Minibinder variants against a Nocardiaceae polyketide cyclase

Target, a polyketide cyclase from Nocardiaceae: MPAKQEIISEVVRTNHGATKVWEVAKSPASLHLWHPGITSSKLENYVREVVMEGGAVIFERITATDDSNRSYSYAYVDGPLAMSNFTSTFTVNPCGPDASEVSWSAQFDKDDSSAETAALVEHMYRAGLTGLQEYLDTVLGTVHSGEVR

Starting binder: MDFFSSAATRRARRREIRALLRELLDRFGFRAAFEAYRKILEYRAQGDPTDEDQIELLRQVRRILRQAERRRRRRRRRRRRRRRRR

Everything said here about structure and binding comes from computational predictions, not from measurements.

1. Phe30→Pro changed a residue in the binder's second helix that lay against the target's Gly37, Met52 and Met124. The mutation likely made the binder much looser than the starting design. No reliable complex was predicted, probably because proline both removed the aromatic ring and strained the helix.

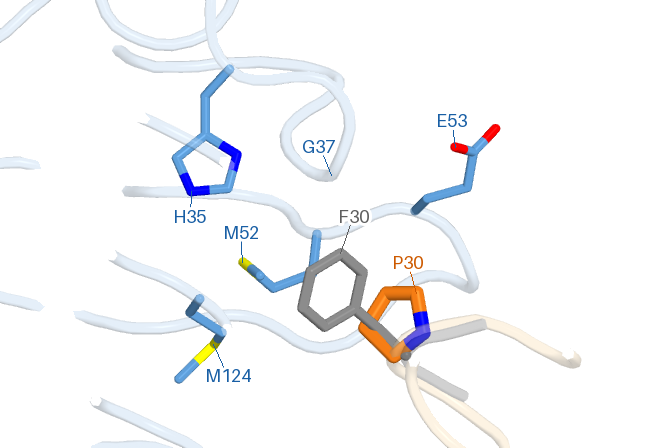
Phe30→Pro overlaid on the starting pose near Gly37, Met52 and Met124, with the old side chain gray, the new one orange and target residues blue. Here and below, any dashes link polar atoms that lie close in one sampled model; some don't hold up in repeat predictions, and the text doesn't count them.

2. Arg14→His and Phe34→Gln were made together. In the first helix, Arg14 had formed a salt bridge and a hydrogen bond with target Asp112; in the second, Phe34 had touched target Ala56, Pro80 and Leu81. Predicted affinity fell steeply, and the binding mode became uncertain. Either the lost charge or a polar amide on a nonpolar patch could have been responsible.

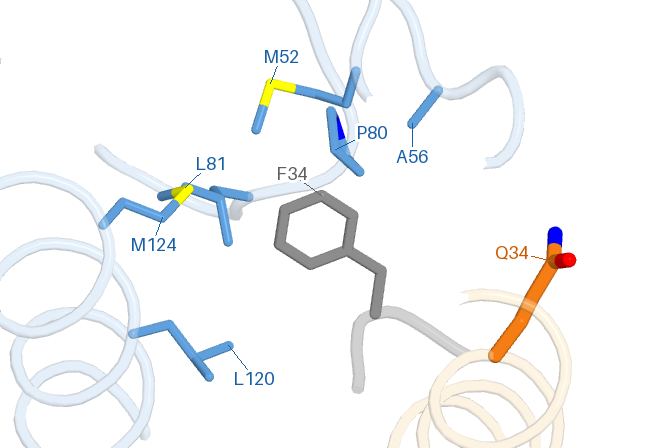
Phe34→Gln overlaid on the starting pose near target Ala56, Pro80 and Leu81.

3. Arg14→Ala removed the side chain paired with target Asp112, while Leu41→Val shortened one that grazed target Ala82 and Ser113. The modelled binder was far less sticky and had no dependable placement. The missing salt bridge may have mattered, as may valine's poorer fit to a helix.

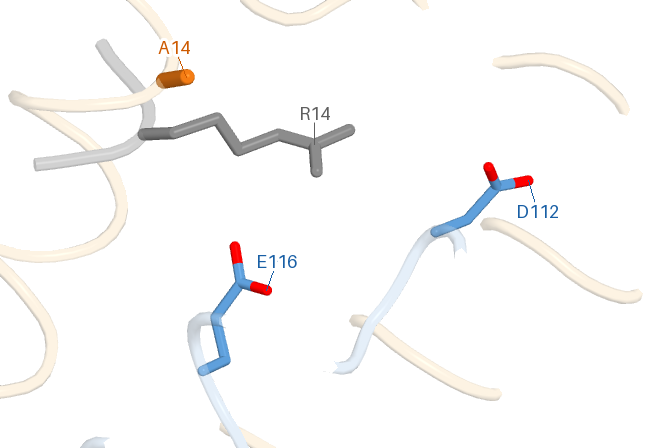
Arg14→Ala beside target Asp112 and Glu116.

4. Phe30→Gln and Phe34→Leu replaced the rings resting on the target's two methionines and its Pro80 region, respectively. The pair was predicted to leave the binder much less potent at binding. No convincing complex emerged, suggesting that an amide and a smaller aliphatic group could not jointly cover this hydrophobic surface.

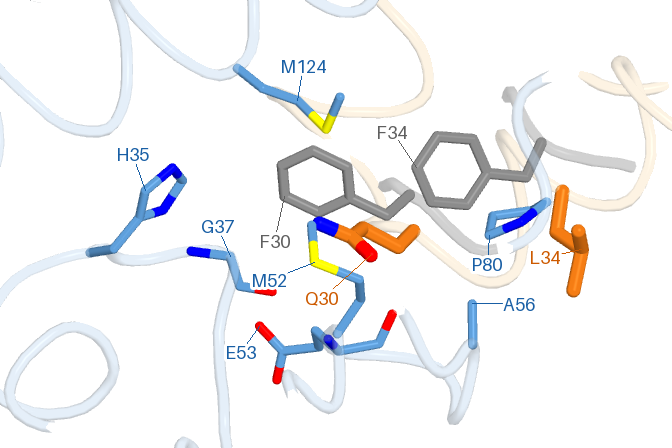
Phe30→Gln and Phe34→Leu overlaid on the starting pose near target Met52, Pro80 and Met124.

5. Arg22→Lys accompanied Phe30→Glu. Arg22, in the first helix, had touched target Ala119 and paired with Glu122, while Phe30 had covered the target's methionines. The variant gave much looser computed binding, with no trustworthy pose. Lysine kept the positive charge, so a carboxylate among the methionines was the likelier, though unproven, cause.

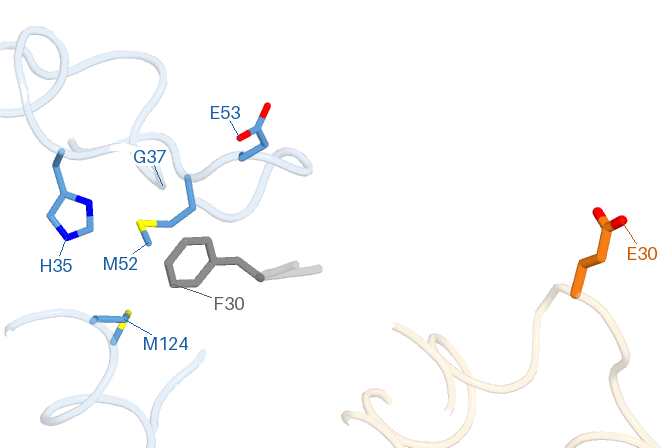
Phe30→Glu overlaid on the starting pose near target Met52, Glu53 and Met124.

6. Arg22→Lys was next combined with Phe30→His, again altering the contacts with target Glu122 and the methionines. Predicted affinity was greatly diminished, and the binder's position was unresolved. Histidine's ring may have been too small and polar, although the lysine was never tested alone.

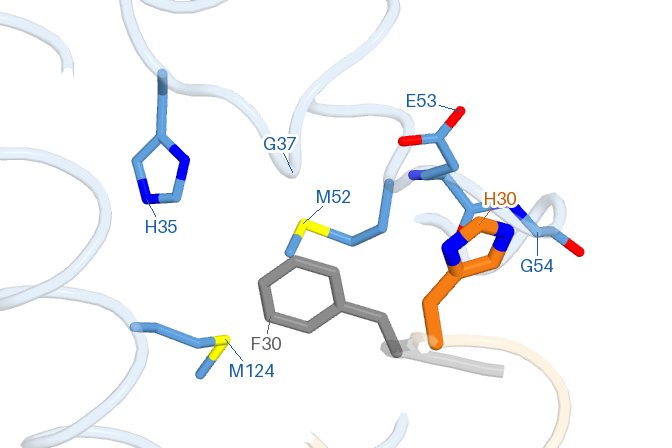
Phe30→His overlaid on the starting pose near target Gly37, Met52 and Met124.

7. Arg22→Trp replaced the partner of target Glu122, and Tyr37→Phe removed a hydroxyl in the second helix. Tyr37 had touched target Leu81, Thr117 and Leu120 and hydrogen-bonded to Thr117 and the Ala82 backbone. These mutations likely made a far looser binder. No credible complex was found, and lost hydrogen bonding, lost charge or tryptophan's bulk could each have contributed.

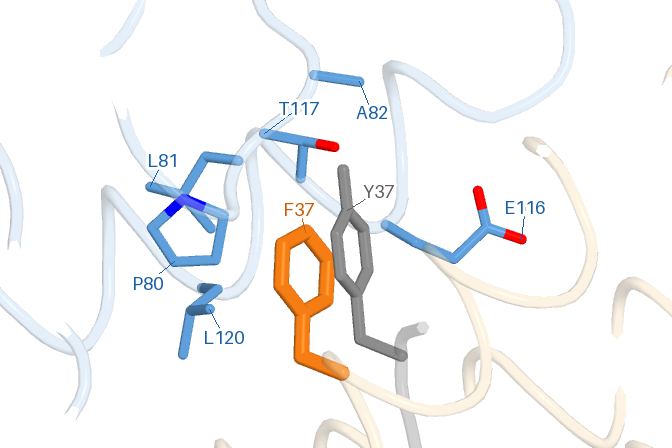
Tyr37→Phe among target Leu81, Ala82, Thr117 and Leu120.

8. Ile17→Ser and Arg38→Leu changed a first-helix residue resting on target Glu116 and a second-helix residue just brushing target Pro80. Computed affinity dropped sharply, leaving no well-defined pose. Such modest contacts did not readily explain the result.

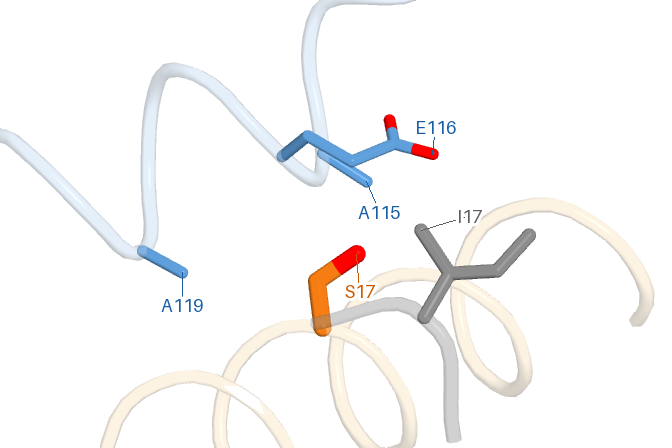
Ile17→Ser near target Ala115, Glu116 and Ala119.

9. Leu25→His altered a first-helix contact with target His123, and Phe34→Gly removed the ring over target Ala56, Pro80 and Leu81. The binder was modelled as much less sticky and could not be placed reliably. Glycine plausibly left a gap and loosened the helix, though the histidine may have shared the blame.

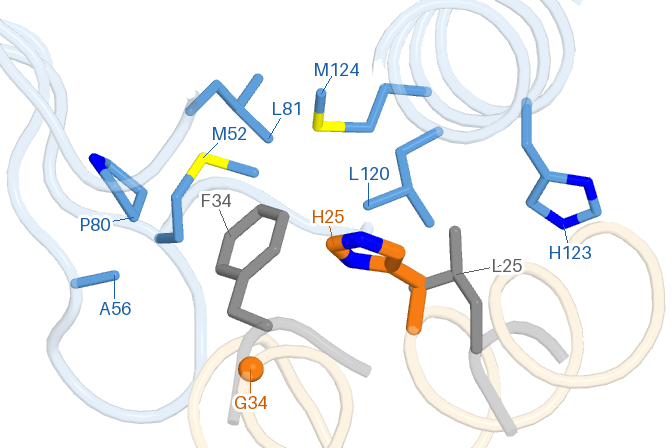
Leu25→His and Phe34→Gly overlaid on the starting pose near target Pro80, Leu81 and His123.

10. Asp26→Glu lengthened a first-helix side chain that had only skimmed target His123. It was predicted to make the binder more potent at binding, and this variant became the current lead. Glu26 settled against His123, although binder Arg22 lost its salt bridge to target Glu122. The extra reach and glutamate's greater preference for helices may both have helped.

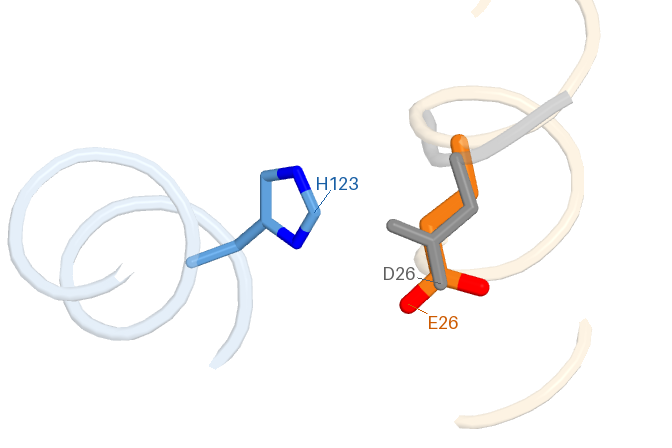
Asp26→Glu beside target His123.

11. Arg44→Tyr replaced a second-helix residue that hydrogen-bonded to target Ser113 and the Asp112 backbone and formed a salt bridge with Glu116. It produced much looser predicted binding than the current lead. Tyr44 merely leaned on Ser113, and binder Arg14, Ile17 and Glu26 also lost contacts. New salt bridges from binder Arg18 and Arg22 did not compensate, suggesting that this acidic spot needed arginine's charge and hydrogen bond donors.

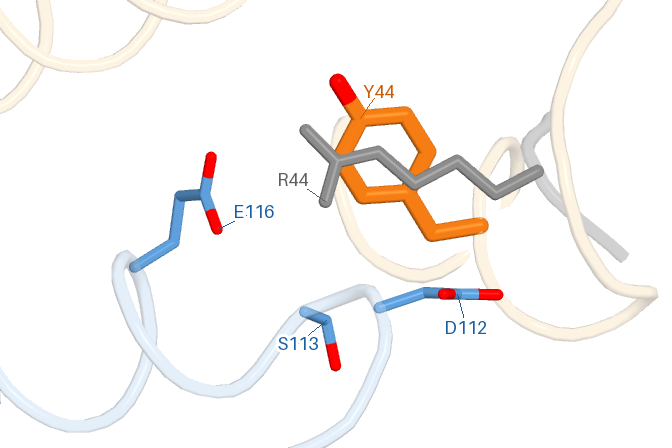
Arg44→Tyr near target Asp112, Ser113 and Glu116.

12. Ile17→Val trimmed the residue on target Glu116, and Phe30→Tyr added a hydroxyl to the ring on target Gly37, Met52 and Met124. Predicted affinity improved, and the variant became the current lead, retaining Glu26. Tyr30 kept those contacts and a backbone hydrogen bond to target Glu53, while also touching and hydrogen-bonding to His123. Val17 made no lasting contact. Binder Arg18 gained a salt bridge to target Glu116, but Arg14 and Glu26 let go of Asp112 and His123, respectively. The tyrosine's new bond was a plausible cause, though neither mutation was tried alone.

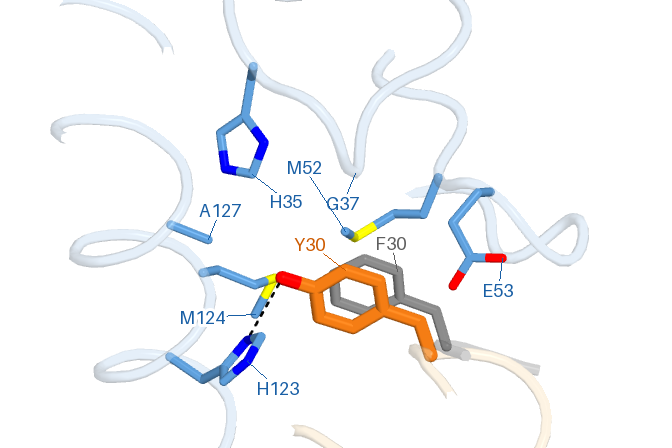
Phe30→Tyr among target Gly37, Met52, His123 and Met124.

13. Phe34→Trp enlarged the ring that now touched target Ala56, Pro80, Leu81 and Leu120. The binder was likely neither tighter nor looser than the current lead, and Phe34 was kept. Trp34 traded Leu120 for Met124, and binder Arg14 gained bonds to target Asp112 and Glu116. The patch apparently accepted either large aromatic group.

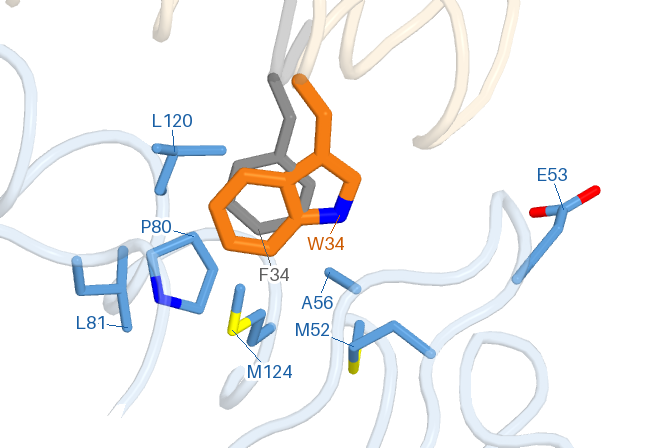
Phe34→Trp near target Ala56, Pro80, Leu81, Leu120 and Met124.

14. Glu56→Arg reversed a charge in the binder's third helix, at a position with no stable target contact. Computed affinity hardly moved, and the mutation was dropped. Arg56 also stayed clear of the target, which probably explained the indifference despite small contact shifts at binder Arg14 and Tyr30.

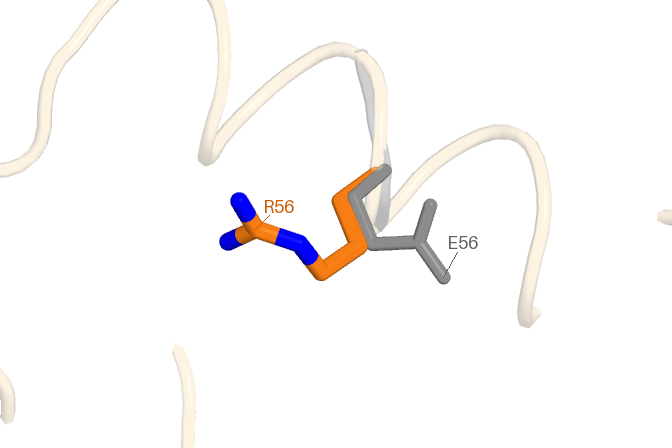
Glu56→Arg, with no target residue near enough to be drawn.

15. Tyr37→Leu and Leu41→Gln were combined. Tyr37 had touched target Leu81, Glu116, Thr117 and Leu120 and hydrogen-bonded to Ala82 and Thr117, while Leu41 had rested on Ala82. The modelled binder was far less sticky than the current lead. Gln41 still reached Ala82, but Leu37 lost Leu81 and both hydrogen bonds, and binder Arg22 and Tyr30 lost some packing. As in variant 7, this suggested a need for tyrosine's hydroxyl without isolating it.

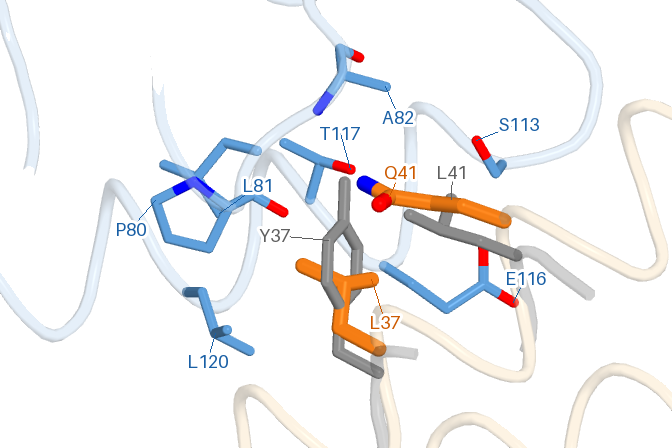
Tyr37→Leu and Leu41→Gln near target Leu81, Ala82, Thr117 and Leu120.

16. Tyr30→Arg replaced the ring that covered target Gly37, Met52 and Met124 and hydrogen-bonded to His123. It was expected to make the binder far less potent at binding than the current lead. No reliable complex was predicted, probably because a flexible, charged side chain could not substitute for an aromatic ring on the methionines.

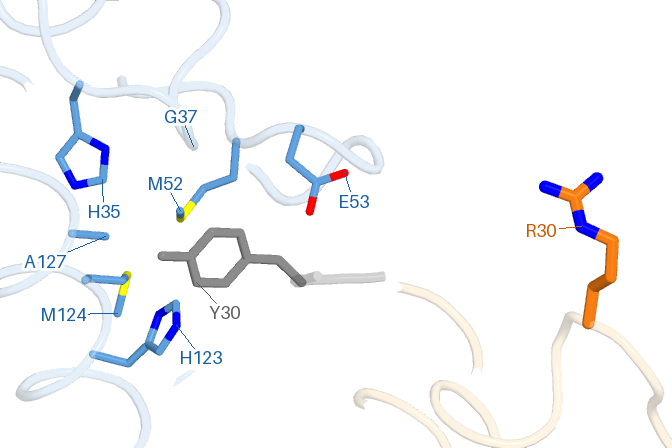
Tyr30→Arg overlaid on the current lead's pose near target Met52, His123 and Met124.

The best design overall was variant 12, carrying Ile17→Val, Asp26→Glu and Phe30→Tyr. It had a confidently modelled interface and was predicted to bind far better than the starting design.

Final binder: MDFFSSAATRRARRREVRALLRELLERFGYRAAFEAYRKILEYRAQGDPTDEDQIELLRQVRRILRQAERRRRRRRRRRRRRRRRR

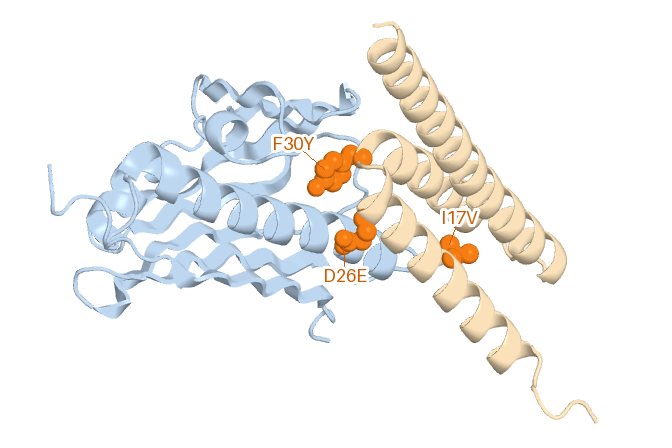
The final complex, with the target pale blue, the binder pale orange and the side chains that differ from the start as orange spheres.

Overall, the predictions favored three aromatic residues along the binder's second helix. Position 30 suited phenylalanine or tyrosine over target Met52 and Met124, with tyrosine also bonding to His123. Position 34 accepted phenylalanine or tryptophan over target Ala56, Pro80 and Leu81. Position 37 appeared to need tyrosine for its bonds to target Ala82 and Thr117. Beyond these, Arg44 was favored beside the target's acidic Asp112 and Glu116.

On the first helix, the best model placed Leu21 and Leu25 on target Leu120 and paired Arg18 and Arg22 with target Glu116 and Glu122. Glutamate was preferred to aspartate at position 26, although its contact did not persist. The predictions argued against proline or arginine at 30 and tyrosine at 44. Less firmly, because the mutations came in pairs, they also disfavored glutamine, glutamate or histidine at 30, nonaromatic residues at 34 and loss of the hydroxyl at 37.